The starting design is a 125-residue nanobody (VHH) that sits with its CDR2 and CDR3 loops against a bacterial response regulatory domain-containing protein. All structures here are computed, so every effect on binding is a prediction rather than a measurement.

Target sequence: MSKIYTVLLVDDDPDYLFHVAFYLRKAGFEVIAVESQAEAEQVIAKMKPDIAIFDLMMESDDSGFILCYKLKRKYPEVPVILATAVSRETGITFGLSGGQDRDWIRADLYLEKGVRPEQMELEIRKLLKI

Starting nanobody: QVQLVESGGGSVQAGGSLRLSCAASGNTSSIKTMGWFRQGPGKEREGVASILPSIDVTYYTDSVKGRFTISQDNAKNTIYLQMNSLKPEDTAMYFCAGSRYRTLSHWPPEEVDYWGRGTQVTVSS

Structure prediction before any mutation:
């Protein structure tokens, strides 16, 4: 049997979360859908997803960056998509501010949240090489 | 198909404790998320706590954090809700819920695939 890939989908907008999860599940993915940085960290502590999609701004302006950093520290090989609601977020810096350490782990892809679910699926498959 | 049967409801004074149980039967392998909703008099049904049984990850609504604990016994296909430090505003009909999908938080009631019949919890001051 072919492998079923698990997507960790994190977004504090319940309608977006439901819509994207529904489409990806129809496309054959297992989806763990959670609404907060804290819940996502629980999942990361307990299991390794095949790919993660983090809303860039949730509890704070840098929630998606923090999740990307934490996931990549634990599972460097897992691809991460950061989703953004507005185009003005293009060109944002991915460094942790105020620290002596400037090592950011970069997301694999940045997508606007308004993209069609079909495009999201295609990008997921590209990153998973399937 | 899938049946969810709640038990453990009752009356208790404020500050007291109750433990609810929900046993699942039928095609239980289809259930990926389980949890509890409640509905107080004249109010909308709201999510209380949920669990992803496969990885033992839990969610709680803010009003119950620190007071309620969801847990499971997978051998019995049963989840529990330990309710401590109960308040009169916790008075409600409590419903066990199940989903075929792994969605931990903010279930709209419309996305629940399986409902129990409910068990009443009444907290008197």
């Amino acid at each position: 049997m072919s492998k079923i890939y698990t997507v960790l989908l994190v977004d504090d907008d319940p309608d977006y979360l439901f819509h994207v999860a529904f489409y990806l599940r129809k496309a054959g993915f297992e989806v763990i859908a959670v609404e907060s940085q804290a819940e996502a960290e629980q999942v990361i502590a307990k299991m390794k997803p095949d790919i993660a999609i983090f809303d860039l701004m949730m509890e704070s302006d840098d929630s998606g960056f923090i999740l990307c950093y934490k996931l990549k520290r634990k599972y460097p090989e897992v691809p991460v998509i950061l989703a953004t609601a507005v185009s003005r977020e293009t060109g944002i810096t991915f460094g942790l501010s105020g620290g002596q350490d400037r090592d950011w782990i970069r997301a694999d892809l940045y997508l606007e949240k308004g993209v069609r679910p079909e495009q999201m699926e295609l990008e997921i498959r590209k990153l998973l090489k399937i | 198909q899938v049946q969810l049967v709640e038990s453990g409801g009752g009356s208790v004074q404020a500050g007291g404790s109750l433990r609810l149980s929900c046993a699942a039967s039928g095609n239980t392998s289809s259930i990926k998320t389980m949890g509890w909703f409640r509905q107080g008099p004249g109010k909308e049904r709201e999510g209380v706590a949920s669990i992803l049984p496969s990885i033992d990850v839990t969610y709680y609504t803010d009003s119950v954090k620190g007071r309620f604990t969801i847990s499971q016994d997978n051998a019995k296909n049963t989840i529990y809700l330990q309710m401590n430090s109960l308040k009169p505003e916790d008075t409600a009909m409590y419903f066990c819920a199940g989903s075929r999908y792994r969605t931990l938080s903010h279930w709209p009631p419309e996305e629940v695939d399986y409902w129990g019949r409910g068990t009443q919890v009444t907290v008197s001051s």

Numbering is sequential along each chain, not by an antibody scheme. In CDR3, R102 and L104 pair their backbones with target A33, on a strand. The binder's S105 and H106 hydrogen-bond to an acidic patch formed by target E35 and E39, while its Y101 and T103 meet target R25. In CDR2, I55 through Y59 lie along target E39, Q42, V43 and K46, on a helix, and M47 just beyond.

## Candidate 1: I55→Y/R102→K

With I55→Y/R102→K, predicted binding is improved. In CDR2, tyrosine keeps isoleucine's contact with target M47, reaches target I32 and makes a backbone hydrogen bond to target K46, although binder V57 loses its contact with that lysine. In CDR3, K102 retains arginine's contacts and adds a salt bridge to target E30. Broader hydrophobic cover and the new charge pair could each help, but their effects cannot be separated. Both changes enter the running best.

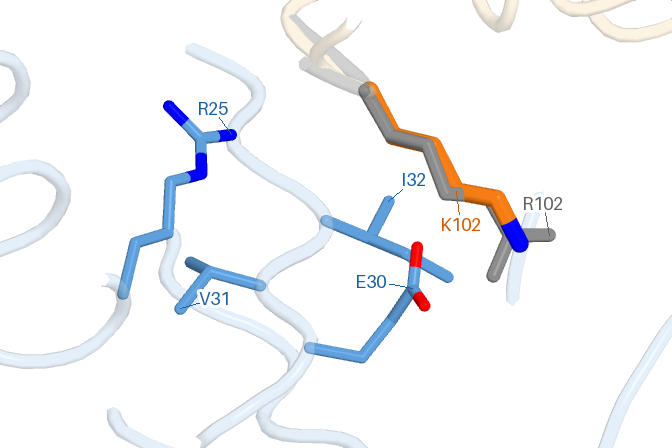
R102→K beside target R25, E30, V31 and I32, with the old side chain gray, the new one orange and target residues blue. Dashes in these pictures mark polar contacts in a single prediction; the description keeps to bonds found in a majority of the models.

## Candidate 2: H106→Y

H106→Y greatly reduces predicted binding. Histidine rests against target E35 and hydrogen-bonds to it, and a larger, neutral ring may suit that acidic spot poorly. The variant cannot be placed reliably on the target, so this remains an inference. H106 stays.

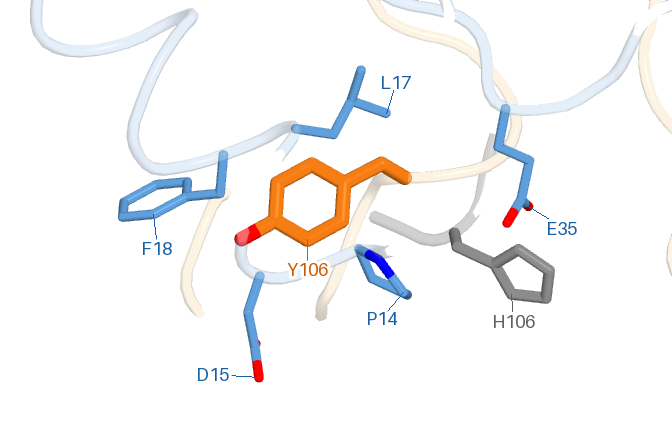
H106→Y laid onto the earlier design's pose, with target P14, D15, L17, F18 and E35.

## Candidate 3: L52→Y

After L52→Y in CDR2, predicted binding is sharply reduced. Leucine only grazes target I32, and the tyrosine variant gives no dependable model of the complex. Perhaps the ring has no room, since a light contact need not mean empty space. Leucine is kept.

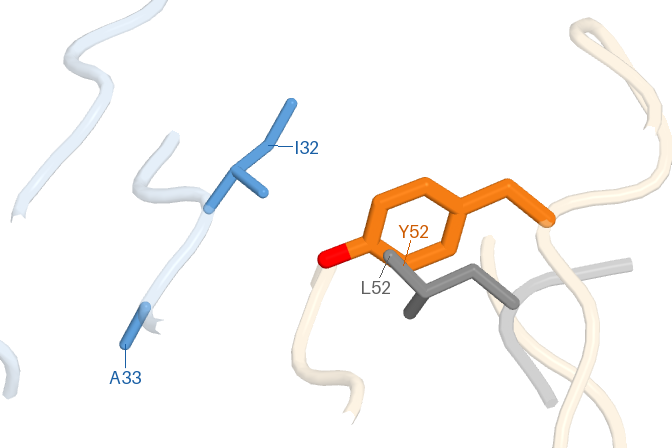
L52→Y near target I32 and A33.

## Candidate 4: Y59→S

Y59→S improves predicted binding. Tyrosine simply leans on target E39, whereas serine keeps the contact and adds a hydrogen bond. Its short side chain probably puts a hydroxyl where the carboxylate can use it. S59 joins the running best.

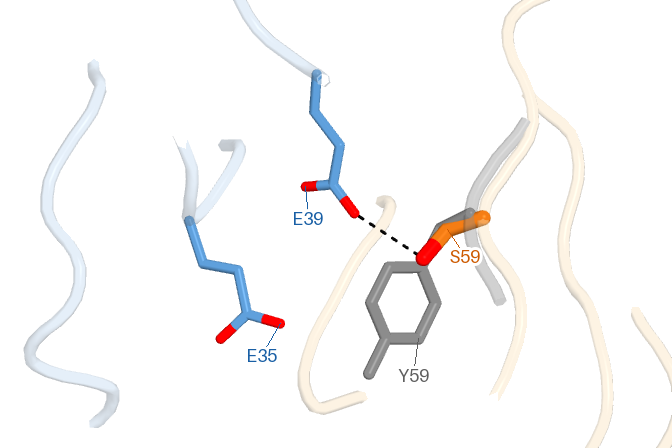
Y59→S beside target E35 and E39.

## Candidate 5: T58→S/T103→A

The pair T58→S/T103→A reduces predicted binding. Binder position 58 loses its backbone hydrogen bond to target Q42, and alanine at 103 lacks the hydroxyl to bond with target R25. CDR2 gains contacts with target I32 and K46, but losses elsewhere include the backbone pairing of binder K102 with target A33. The missing hydrogen bonds may explain the decline, though neither change can be blamed alone. Both threonines stay.

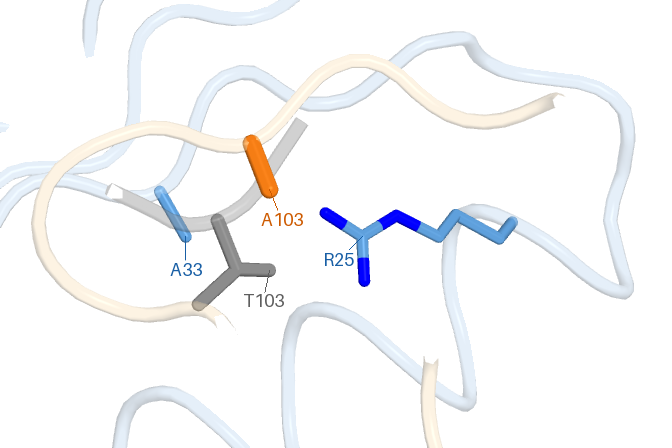
T103→A with target R25 and A33.

## Candidate 6: W107→I

With W107→I in CDR3, predicted binding is greatly improved. Neither residue touches the target consistently, so the effect appears indirect. Nearby, binder S105 gains contact with target V34 and a hydrogen bond to the backbone of target E35. Binder K102 gives up its backbone bond to target R25, and H106 its contact with target P14. The smaller side chain may let the loop settle more favorably. I107 is carried forward.

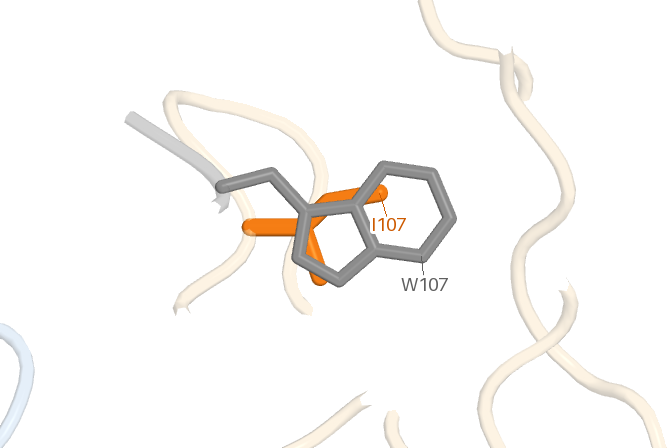
W107→I, with no target residue close enough to be drawn.

## Candidate 7: S105→T

S105→T leaves predicted binding much reduced. Serine fits against target V34 and E35, hydrogen-bonding to the E35 backbone and to E39. Threonine engages only E35, and binder P108 also loses contact with target F18. The added methyl group probably keeps the hydroxyl from sitting as before. Serine is retained.

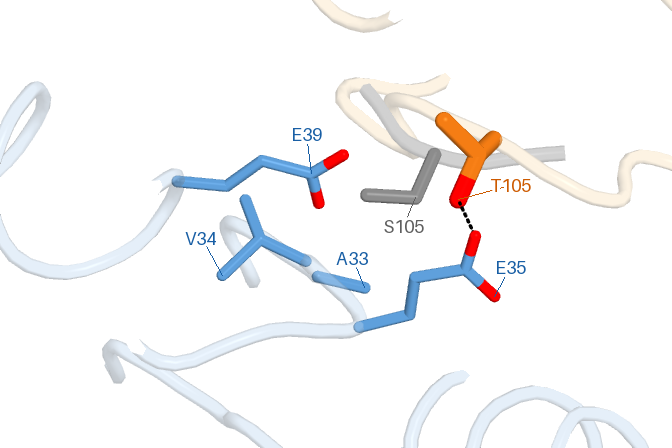
S105→T among target A33, V34, E35 and E39.

## Candidate 8: H106→L

For H106→L, predicted binding is strongly reduced. Leucine's hydrocarbon side chain cannot replace histidine's hydrogen bond to target E35. That is a plausible cause, although there is no trustworthy structure of the variant complex to check. The running best stands.

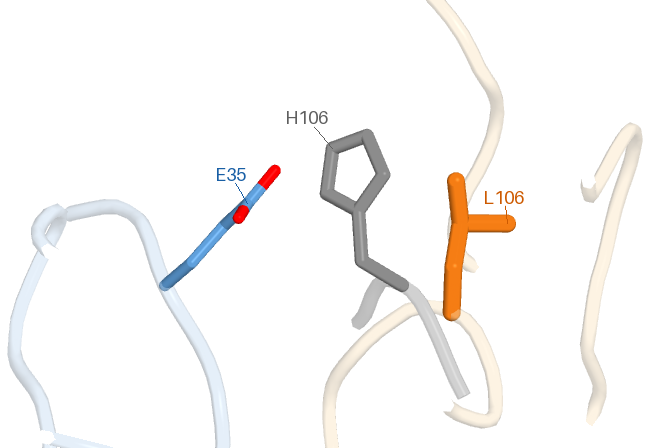
H106→L superimposed on the earlier design's pose, beside target E35.

## Candidate 9: K102→S/S105→K

Together, K102→S/S105→K reduce predicted binding by a wide margin. Serine at 102 keeps the backbone pairing with target A33 and regains a backbone bond to target R25, but loses the salt bridge to target E30. Lysine at 105 merely touches target E35, without serine's hydrogen bonds, so a positive charge near acids does not guarantee a salt bridge. Either loss could matter, and neither change is kept.

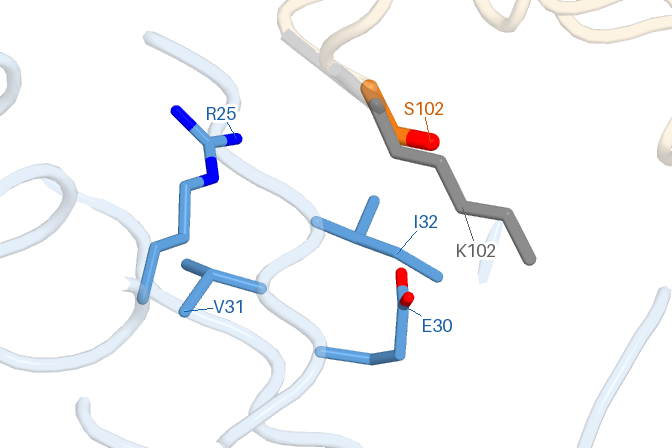
K102→S with target R25, E30, V31 and I32.

## Candidate 10: S59→R

With S59→R, predicted binding is reduced. Arginine replaces serine's hydrogen bond to target E39 with salt bridges to both E35 and E39, and CDR3 gains some contacts. However, binder S105 loses its hydrogen bonds to those same glutamates and its contact with target V34. Arginine seems to compete with S105 for the patch, at a net cost. S59 stays.

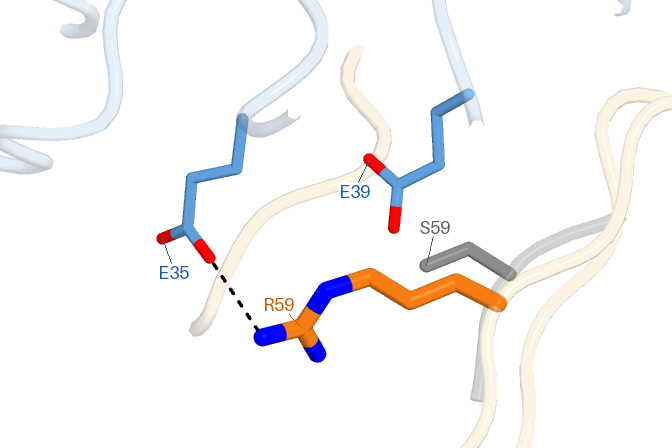
S59→R beside target E35 and E39.

## Candidate 11: S59→R/S105→D

S59→R/S105→D severely reduces predicted binding. Both serines hydrogen-bond to target E39 in the running best, and no convincing bound arrangement emerges once they are replaced. Aspartate would bring negative charge to an acidic patch, which may be why this pair fares worse than arginine alone. The pair is dropped.

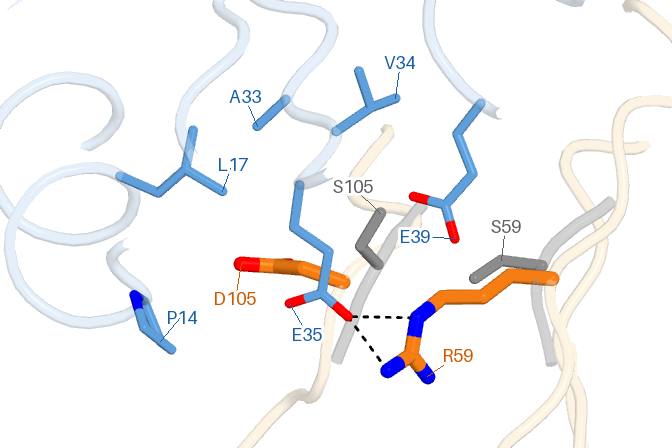
S59→R/S105→D with target P14, L17, A33, V34, E35 and E39.

## Candidate 12: H106→K

H106→K leaves predicted binding essentially unchanged. Lysine still lies against target E35, with a salt bridge in place of histidine's hydrogen bond. Taken with tyrosine and leucine, this suggests that the position favors a hydrogen-bond donor able to carry positive charge. With no clear gain, the running best keeps histidine.

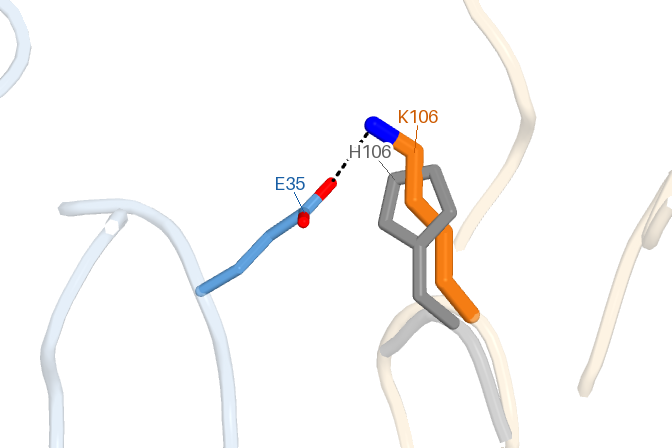
H106→K next to target E35.

## Candidate 13: S59→N

After S59→N, predicted binding is greatly reduced. Asparagine touches and hydrogen-bonds to target E39 just as serine does. Binder S105 loses contact with target V34, while binder Y55 and H106 gain contact with target K46 and P14, respectively. These modest shifts do not explain so large a drop. Serine is retained.

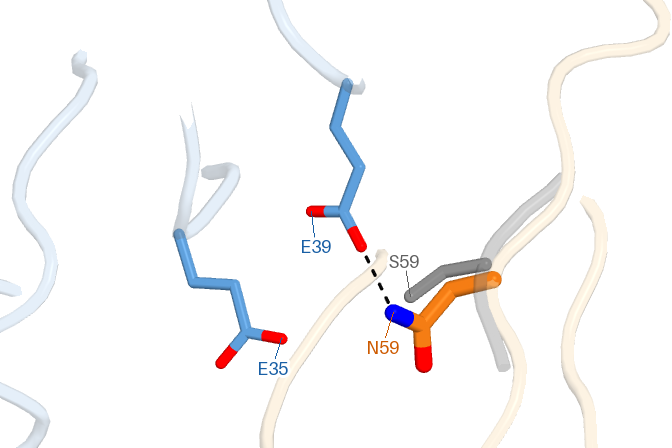
S59→N near target E35 and E39.

## Candidate 14: T58→P

With T58→P, predicted binding is about the same. Proline only brushes target E39 and Q42, and the backbone hydrogen bond to Q42 disappears. Binder S59 and S105 also fit less closely against target E39 and V34, respectively. The Q42 bond appears dispensable here, unless proline's rigidity compensates for it. T58 stays.

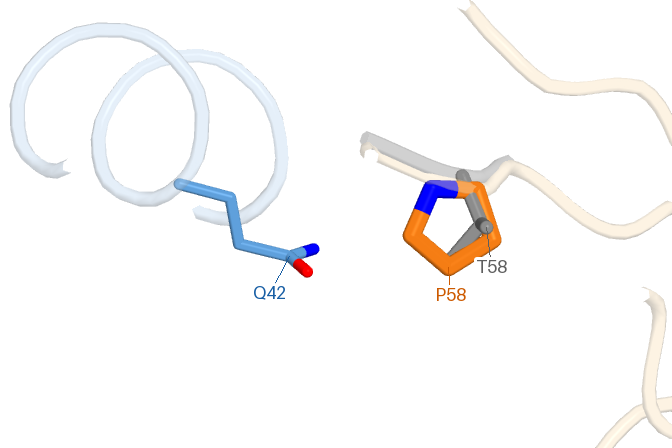
T58→P beside target Q42.

## Candidate 15: Y101→W

Y101→W reduces predicted binding. Either ring lies against target R25, and with tryptophan, binder K102 recovers its backbone bond to that arginine. But binder E111 loses its salt bridge to R25, and binder S105 and P108 lose contact with target V34 and F18, respectively. The larger ring may shift the rest of CDR3. Tyrosine is kept.

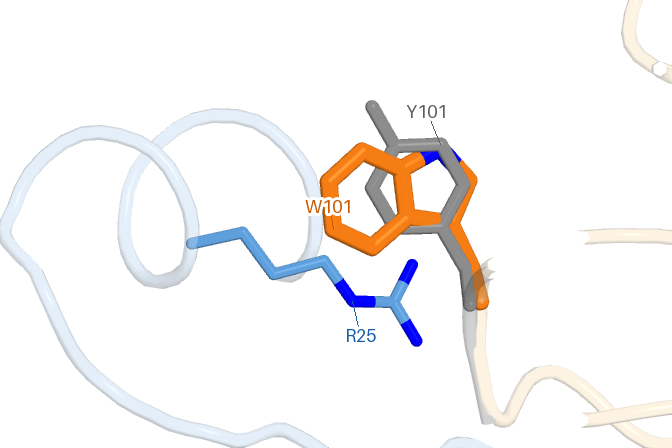
Y101→W against target R25.

## Candidate 16: V57→R

For V57→R, predicted binding is sharply reduced. Valine nestles against Q42, V43 and K46 on the target helix, while the arginine variant has no reliable placement. A long, positive side chain may crowd this site and be repelled by target K46. Valine stays.

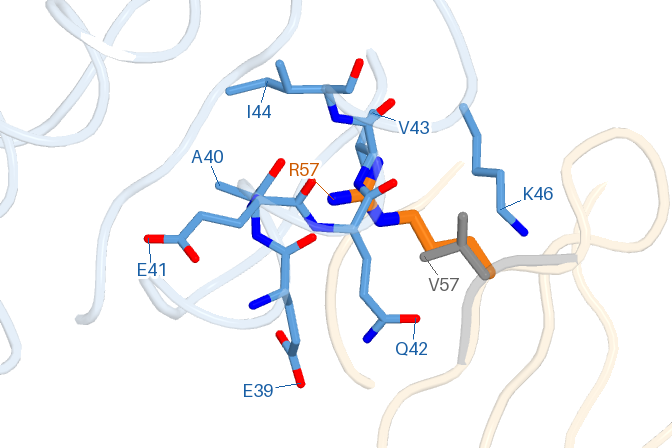
V57→R laid onto the earlier design's pose, with target E39, A40, E41, Q42, V43, I44 and K46.

## The resulting design

The overall best is candidate 6, which carries I55→Y/Y59→S/R102→K/W107→I. Its predicted binding is greatly improved over the start, and its interface is modelled with confidence.

Final sequence: QVQLVESGGGSVQAGGSLRLSCAASGNTSSIKTMGWFRQGPGKEREGVASILPSYDVTSYTDSVKGRFTISQDNAKNTIYLQMNSLKPEDTAMYFCAGSRYKTLSHIPPEEVDYWGRGTQVTVSS

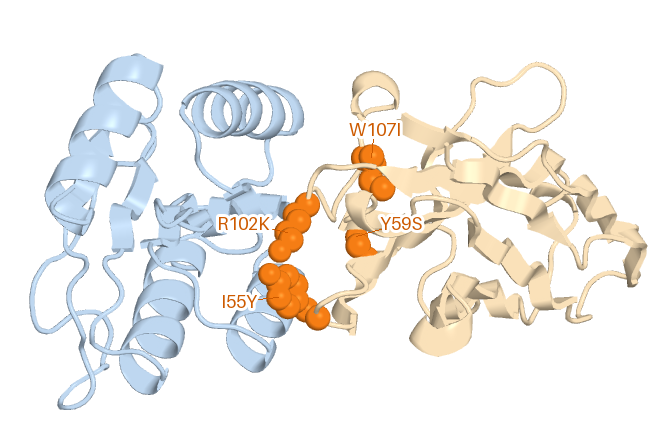
The whole final complex, with the target pale blue, the binder pale orange and side chains that differ from the start as orange spheres.

## What this target wants from a binder

The predictions favor a CDR3 whose backbone pairs with target A33 through positions 102 and 104. Lysine at 102 adds a salt bridge to target E30, and tyrosine at 55 in CDR2 covers target I32 and M47, though their benefit is seen only jointly. Binder Y101, T103 and E111 surround target R25, binder P108 and E111 rest on target F18, and a compact hydrophobic residue at 57 suits the target helix.

At the acidic patch of target E35 and E39, the models favor well-placed small hydroxyls, with serine at both 59 and 105 of the binder, and histidine or lysine at 106. At neighboring 107, isoleucine is much preferred to tryptophan despite making no lasting target contact.

For predicted binding, the changes to avoid are larger residues at binder positions 59 and 105, even positively charged ones, along with tyrosine or leucine at 106, tyrosine at 52, arginine at 57 and tryptophan at 101. A new contact is best judged together with the contacts it displaces.